# Refining a nanobody against a YlbF family regulator

The surface covered by the starting nanobody was a stretch of helices and a connecting loop on a YlbF family regulator from Chloroflexota, where acidic side chains mingled with aliphatic and aromatic ones.

Target sequence: MAHEVLDRAHLEAMLVRLVPGQTPEKALARLLLEEAQRRLIRYRKMDRDFRQKYQVPFETFRERMLEMALSFEEEQDYFDWEMAVTGIEEMLKAIEELGSFDLL

Starting nanobody: QVQLVESGGGLVQAGGSLRLSCAASGSISGGPKMGWYRQAPGKQRELVATIIRSGDTIYADSVKGRFTISRDNAKNTVYLQMNSLKPEDTAVYYCRHLVLEGRPTKKYWGQGTQVTVSS

Computed backbone of the complex, before any changes:
């Protein structure tokens, strides 16, 4: 199968098809908002699961990481958990910014 | 950018000794947590020894009394002196360095050095 070149016209047509009744710009903003919301849900689940696993808030677990020898698994969990906590903040900011773009 | 290079691995008879070195290149690391991990075939990577933020050293139970971790801040290098080696110590040994300033915390791994202890 031949590879088609993706250009602006194709992207705009796809955006309108996926989010009918919107300009391509608003369609893109809506899709980005939905992706940010999906990622926020995943990051919150990760944060909740790690809180349940370790029975402490992230900041307490970070102190353990800095001051103690953790197992390899615990160090991996720290980095995954840090990504989730950071990701929550980043997604909330993105959602607020994208929501303001939708104002009429 | 920090790059870590391990050296000093090799083949040694049981009861022998090896000294591993891990040199950091690039930006000077001020990170207070440096360590050695190892991974035997078919097993998970495990902690061997670490220097924590306070400067204290911590060892896995399996190596206490036989291995010594140390560092030379002027050379930006961490060492693992391994004495009384056993066949069970056979593994790839990895240096790990954490940069603890700010968030996110940054983690660097070396590419590993093979240690083989024959009986």
């Amino acid at each position: 199968m031949a590879h088609e070149v993706l250009d602006r016209a194709h992207l705009e047509a796809m955006l309108v098809r996926l989010v009918p009744g919107q300009t391509p710009e608003k369609a893109l903003a809506r899709l980005l908002l939905e992706e940010a919301q999906r990622r926020l849900i995943r990051y919150r689940k990760m944060d909740r699961d790690f809180r349940q696993k370790y029975q402490v808030p992230f900041e307490t677990f970070r102190e353990r990481m800095l001051e103690m020898a953790l197992s390899f698994e615990e160090e991996q969990d720290y980095f995954d958990w840090e990504m989730a906590v950071t990701g929550i903040e980043e997604m909330l900011k993105a959602i607020e910014e994208l929501g303001s773009f939708d104002l009429l | 950018q920090v790059q870590l290079v391990e050296s000093g691995g090799g083949l040694v008879q049981a009861g022998g000794s090896l000294r591993l070195s891990c040199a950091a290149s690039g930006s000077i690391s001020g990170g207070p947590k440096m360590g050695w991990y190892r991974q035997a075939p078919g097993k998970q990577r495990e902690l061997v020894a670490t220097i924590i933020r306070s400067g204290d050293t911590i060892y896995a139970d399996s190596v206490k009394g036989r291995f010594t971790i140390s560092r030379d801040n002027a050379k930006n290098t961490v060492y693992l002196q391994m004495n009384s080696l056993k066949p069970e110590d056979t593994a790839v040994y990895y240096c790990r360095h954490l940069v603890l300033e700010g968030r996110p915390t940054k983690k660097y791994w070396g590419q590993g050095t093979q240690v083989t202890v024959s009986s």

Nothing here was measured experimentally; structures and binding effects alike were computational predictions. Numbering runs sequentially along each chain and follows no antibody scheme. Every replacement was in the binder, and each candidate was built on and compared with the incumbent, the best design up to then.

## 1. K33L and T105V

With K33L in CDR1 and T105V in CDR3, engagement was predicted to be impaired. Lys33 had hydrogen-bonded to the target's Met65 and Met68 backbone and formed a salt bridge with Glu75, while Thr105 had hydrogen-bonded to its Arg62, Tyr78 and Glu82. Neither new side chain could make such bonds, but the candidate could not be placed reliably, leaving the cause unresolved.

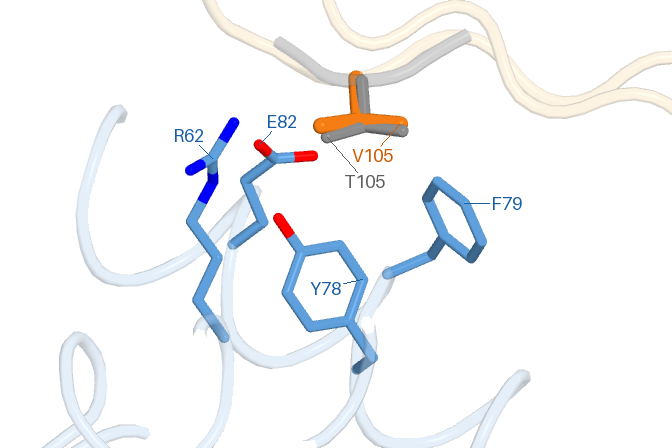
T105V beside target Arg62, Tyr78, Phe79 and Glu82, with the old side chain gray, the new one orange and target residues blue. Throughout, dashed lines are the polar contacts of just the one model drawn; the text follows the consensus of the predictions, so the two can differ.

## 2. R96K and R103K

Scoring R96K and R103K, both in CDR3, suggested essentially unchanged binding. The lysines kept the salt bridges to target Glu75 and Glu59, respectively, so positive charge seemed sufficient for those pairings. Position 103 no longer lay against the like-charged target Arg62, but hydrogen bonds elsewhere were both gained and lost. The incumbent stayed.

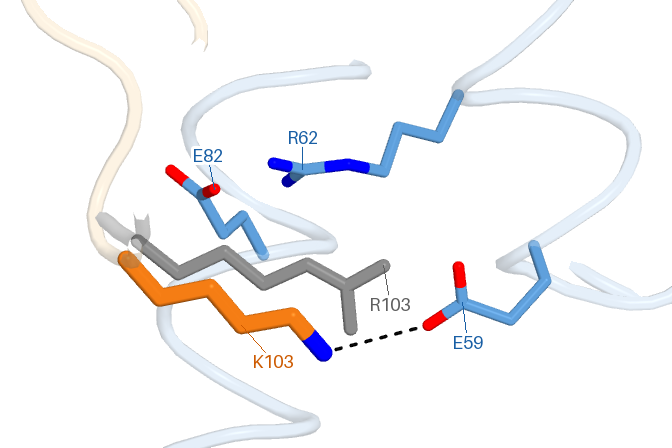
R103K with target Glu59, Arg62 and Glu82.

## 3. R96K and K107Y

For R96K with K107Y, also in CDR3, the model indicated weaker binding. Lys107 had hydrogen-bonded to target Gln76 and rested against Phe79; the candidate had no dependable placement. Since R96K had been tolerated in candidate 2, the bulky tyrosine was the likelier cause, though it was not tested alone.

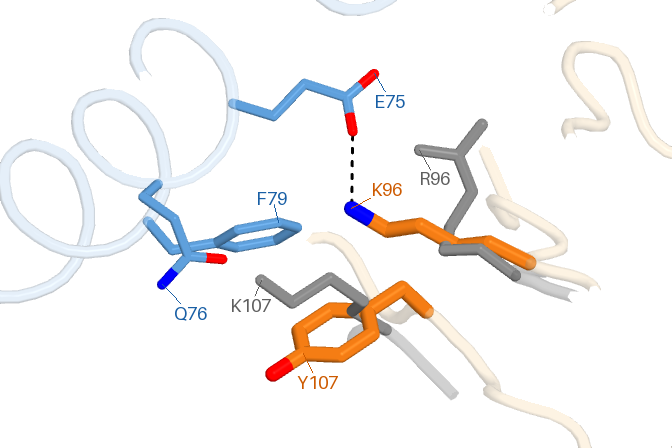
K107Y and R96K with target Glu75, Gln76 and Phe79.

## 4. R53K and T105K

R53K in CDR2 was scored with T105K, and the predicted verdict was a loss. Arg53 had paired with target Glu67, and Thr105 had nestled against target Tyr78 and Phe79. The new complex was too uncertain to interpret, but a lysine among those rings, near the target's Arg62, was plausibly unfavorable.

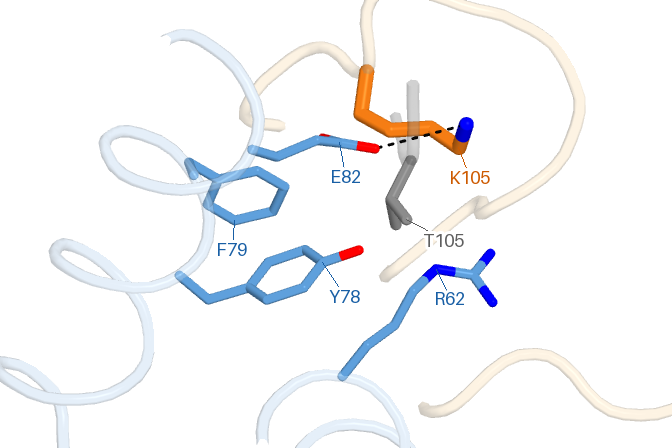
T105K with target Arg62, Tyr78, Phe79 and Glu82.

## 5. I52P, L100A and R103T

With I52P in CDR2 and L100A and R103T in CDR3, engagement was expected to be preserved. Position 52 shifted from target Met68 to Glu67. Ala100 still reached target Leu66 and added a backbone hydrogen bond to Arg62, while Thr103 gave up the Glu59 salt bridge. That pairing appeared dispensable, but the incumbent stood.

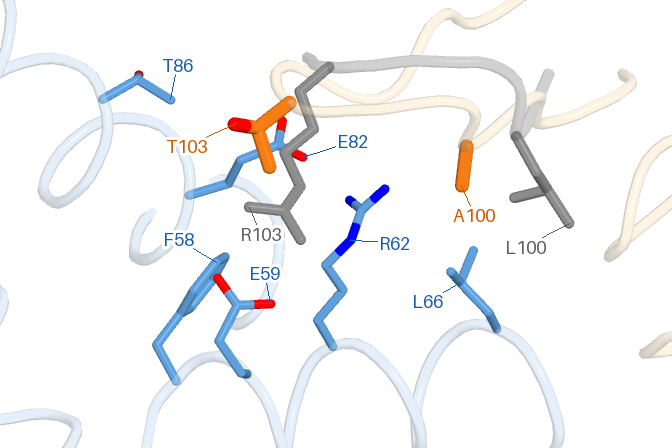
R103T and L100A with target Phe58, Glu59, Arg62, Leu66, Glu82 and Thr86.

## 6. K33N and R96I

Scoring K33N with R96I suggested poorer binding, and no trustworthy arrangement emerged. Both original residues had formed salt bridges with target Glu75. Removing their charges together may have left that carboxylate uncompensated at the interface.

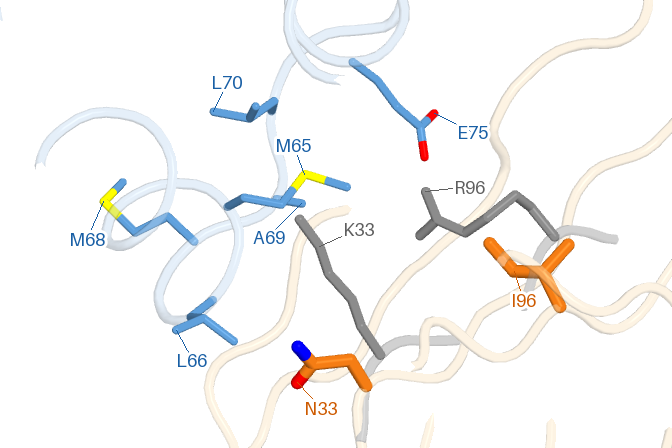
K33N and R96I with target Met65, Leu66, Met68, Ala69, Leu70 and Glu75.

## 7. R53G and L100I

The model's output for R53G and L100I was roughly unaltered binding. Glycine surrendered Arg53's contacts with target Leu66 and Glu67. Ile100 stayed against Leu66 and gained a backbone hydrogen bond to target Arg62. Either the arginine contributed little here or the changes offset each other. The incumbent remained.

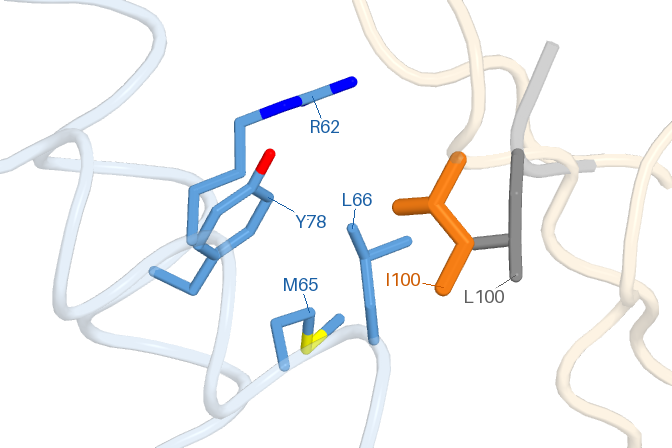
L100I with target Arg62, Met65, Leu66 and Tyr78.

## 8. P104F and K107I

The CDR3 pair P104F and K107I was scored as a predicted gain. Pro104 had only grazed target Glu82, whereas phenylalanine reached Thr86. Ile107 lost the hydrogen bond to target Gln76 but stayed against Phe79, a natural partner for a nonpolar side chain. Binder Arg103 also gained a salt bridge to target Glu89, though some packing elsewhere lapsed. Credit could not be divided, and both replacements entered the new incumbent.

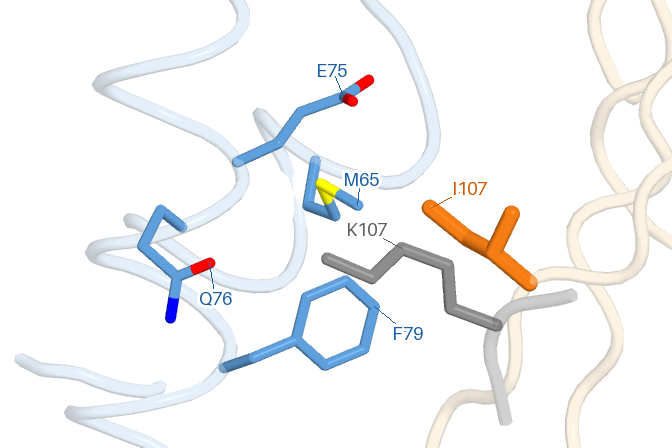
K107I with target Met65, Glu75, Gln76 and Phe79.

## 9. K33R and F104Q

With K33R and F104Q, engagement was predicted to suffer, and the binder's position became uncertain. Arginine kept the charge but may have fitted poorly where Lys33 had bonded to the target's Met65 and Met68 backbone. Glutamine removed the ring that had met target Thr86. Either could have been responsible.

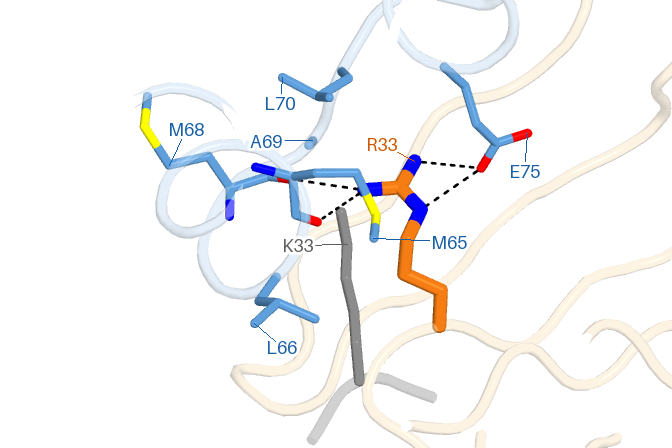
K33R with target Met65, Leu66, Met68, Ala69, Leu70 and Glu75.

## 10. I52T and T105L

Scoring I52T with T105L suggested far better binding. Leucine gave up threonine's side-chain hydrogen bonds but extended its packing from target Tyr78 and Phe79 to Arg62, Met65 and Leu66, while its backbone bonded to Tyr78 and Glu82. Filling this largely hydrophobic hollow probably outweighed the lost polar contacts.

Thr52 remained against target Glu67 and also met Met68, and binder Lys33 regained its salt bridge to Glu75, so leucine could not take sole credit. This candidate became the incumbent.

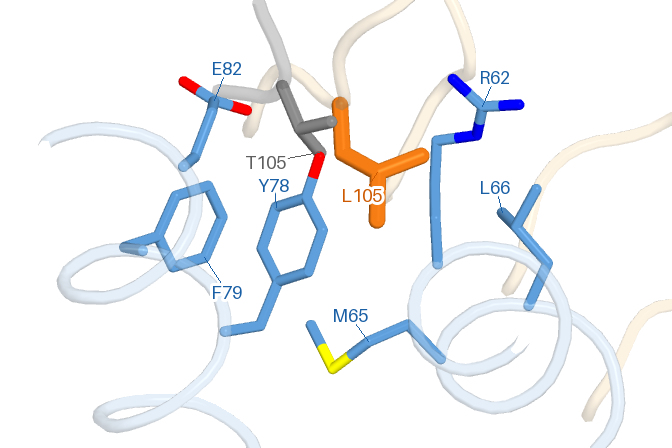
T105L with target Arg62, Met65, Leu66, Tyr78, Phe79 and Glu82.

## 11. R53S, L98G and F104L

For R53S with the CDR3 replacements L98G and F104L, the model indicated much weaker binding and gave no reliable complex. Arg53 had paired with target Glu63 and Glu67, Leu98 had covered Met65 and Leu66, and Phe104 had touched Phe58, Glu82 and Thr86. All the new side chains were smaller, so lost packing was a plausible cause.

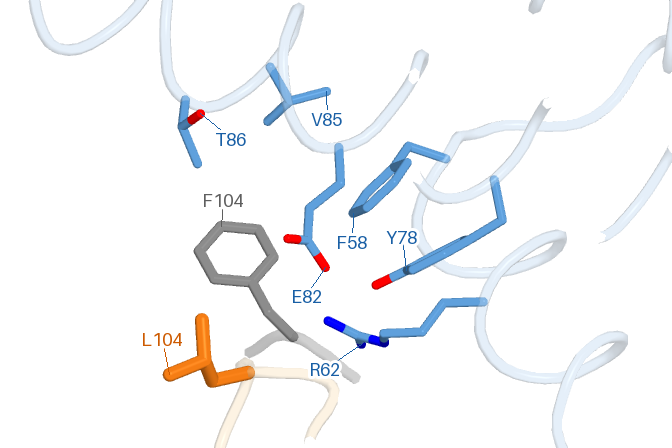
F104L, laid onto the incumbent's pose, with target Phe58, Arg62, Tyr78, Glu82, Val85 and Thr86.

## 12. R53K and L105M

R53K and L105M were scored, and the predicted verdict was neutral. Lys53 lost the salt bridges to target Glu63 and Glu67, only brushing the surface. Methionine, flexible and nonpolar, kept leucine's contacts with target Met65, Leu66, Tyr78 and Phe79, apparently filling the hollow adequately. The incumbent was retained.

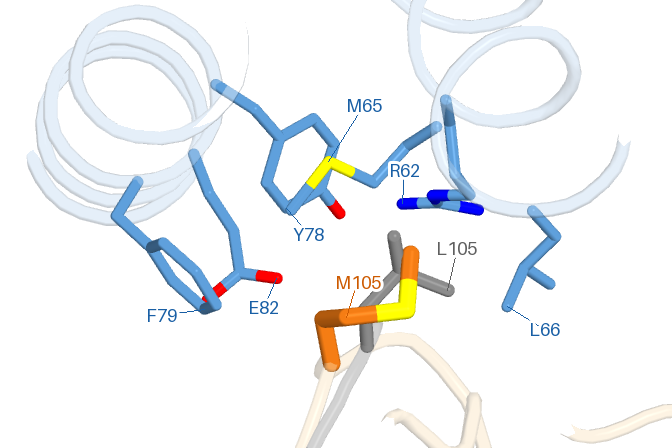
L105M with target Arg62, Met65, Leu66, Tyr78, Phe79 and Glu82.

## 13. R53F and L98P

With R53F and L98P, engagement was expected to fall sharply, and the model settled on no convincing placement. Arg53's salt bridges had been lost before at little apparent cost, which directed suspicion toward position 98. Proline there may have distorted CDR3 and removed leucine's cover of target Met65 and Leu66, though a misfit of the new phenylalanine remained possible.

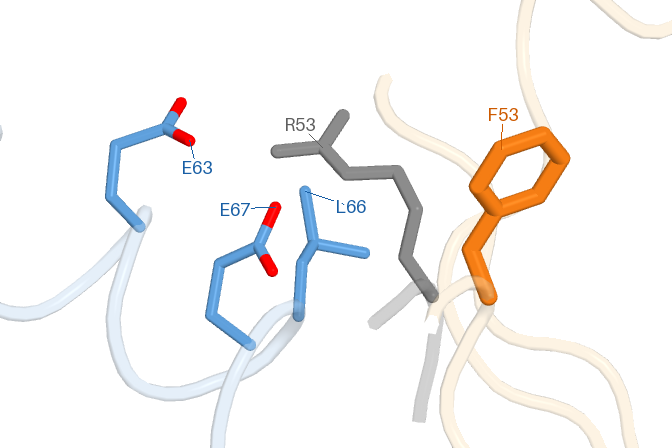
R53F, laid onto the incumbent's pose, with target Glu63, Leu66 and Glu67.

## 14. D56R, T57M and R103F

Scoring D56R and T57M in CDR2 with R103F suggested better binding. Asp56 had sat at the edge of the like-charged target Glu67; arginine hydrogen-bonded to that residue's backbone. Position 57 made no lasting contact before or after. Phe103 traded the salt bridge with target Glu89 for packing against Phe58 and Thr86, keeping its backbone bond to Arg62.

Binder Thr52 also gained a hydrogen bond to Glu67, while Lys33 lost its Glu75 salt bridge. Better charge matching and aromatic packing may both have helped, and all three replacements passed into the new incumbent.

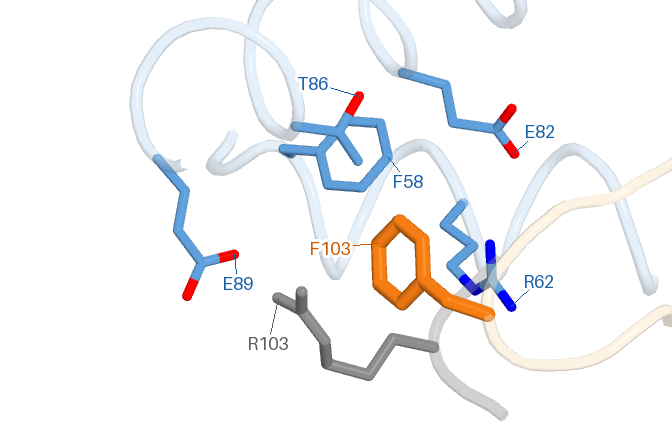
R103F with target Phe58, Arg62, Glu82, Thr86 and Glu89.

## 15. R53S and L105T

The model's output for R53S and L105T was impaired binding. Ser53 lost the salt bridges to target Glu63 and Glu67. Thr105 recovered a side-chain hydrogen bond to target Glu82 but no longer reached Arg62, Met65 or Leu66. Given the earlier tolerance at position 53, an underfilled hollow was the likelier explanation.

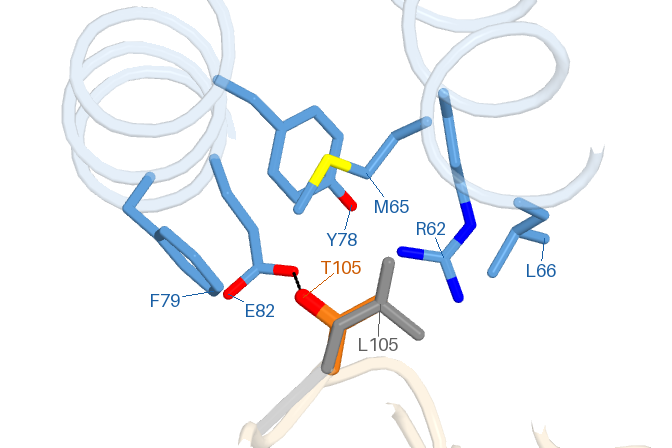
L105T with target Arg62, Met65, Leu66, Tyr78, Phe79 and Glu82.

## 16. R53K and L105N

R53K with L105N was scored as a large predicted loss. Lys53 again merely skimmed target Leu66 and Glu67. Asparagine, close to leucine in size but polar, lost the packing in the hollow and only grazed target Tyr78 and Glu82. R53K had been tolerated alongside methionine in candidate 12, which pointed to Asn105 as the main cause.

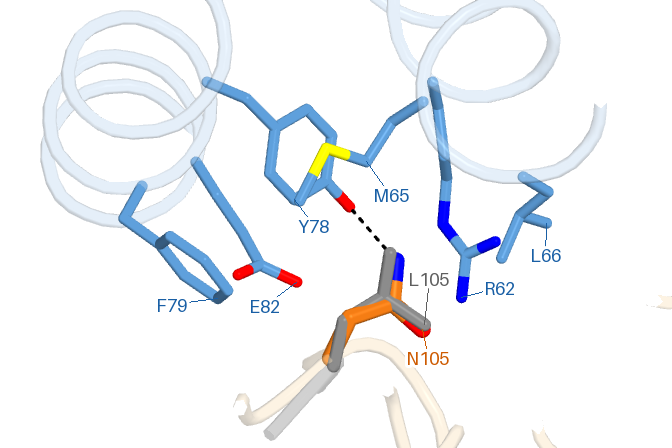
L105N with target Arg62, Met65, Leu66, Tyr78, Phe79 and Glu82.

## What the predictions favored

Candidate 14 was the best overall, carrying I52T, D56R, T57M, R103F, P104F, T105L and K107I. It had a confidently modelled interface and was predicted to bind far better than the starting nanobody.

Final nanobody: QVQLVESGGGLVQAGGSLRLSCAASGSISGGPKMGWYRQAPGKQRELVATITRSGRMIYADSVKGRFTISRDNAKNTVYLQMNSLKPEDTAVYYCRHLVLEGFFLKIYWGQGTQVTVSS

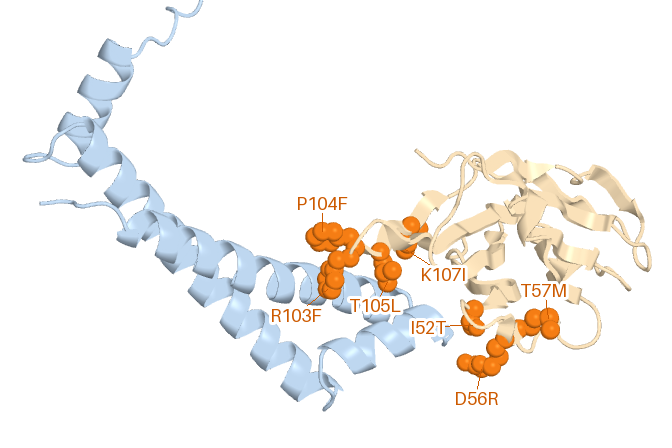
The whole final complex, with the target pale blue, the binder pale orange and side chains that differ from the start as orange spheres.

Above all, the predictions favored leucine or methionine at binder position 105, in the hollow formed by target Arg62, Met65, Leu66 and Tyr78. Around it they favored nonpolar CDR3 side chains: Leu98 against target Met65, phenylalanines at 103 and 104 over Phe58, Glu82 and Thr86, and Ile107 against Phe79. Framework Tyr37 and Arg45 covered target Phe72.

The favored polar contacts were binder Lys33 to the target's Met65 and Met68 backbone, a positive residue at 96 facing Glu75, and hydrogen-bond donors at 52 and 56 around Glu67. Positions 53 and 100 appeared more forgiving.

With the caution that replacements were always tested in groups, the predictions argued against small or polar residues at 105, glycine or proline at 98, tyrosine at 107, and giving up Lys33 or Phe104.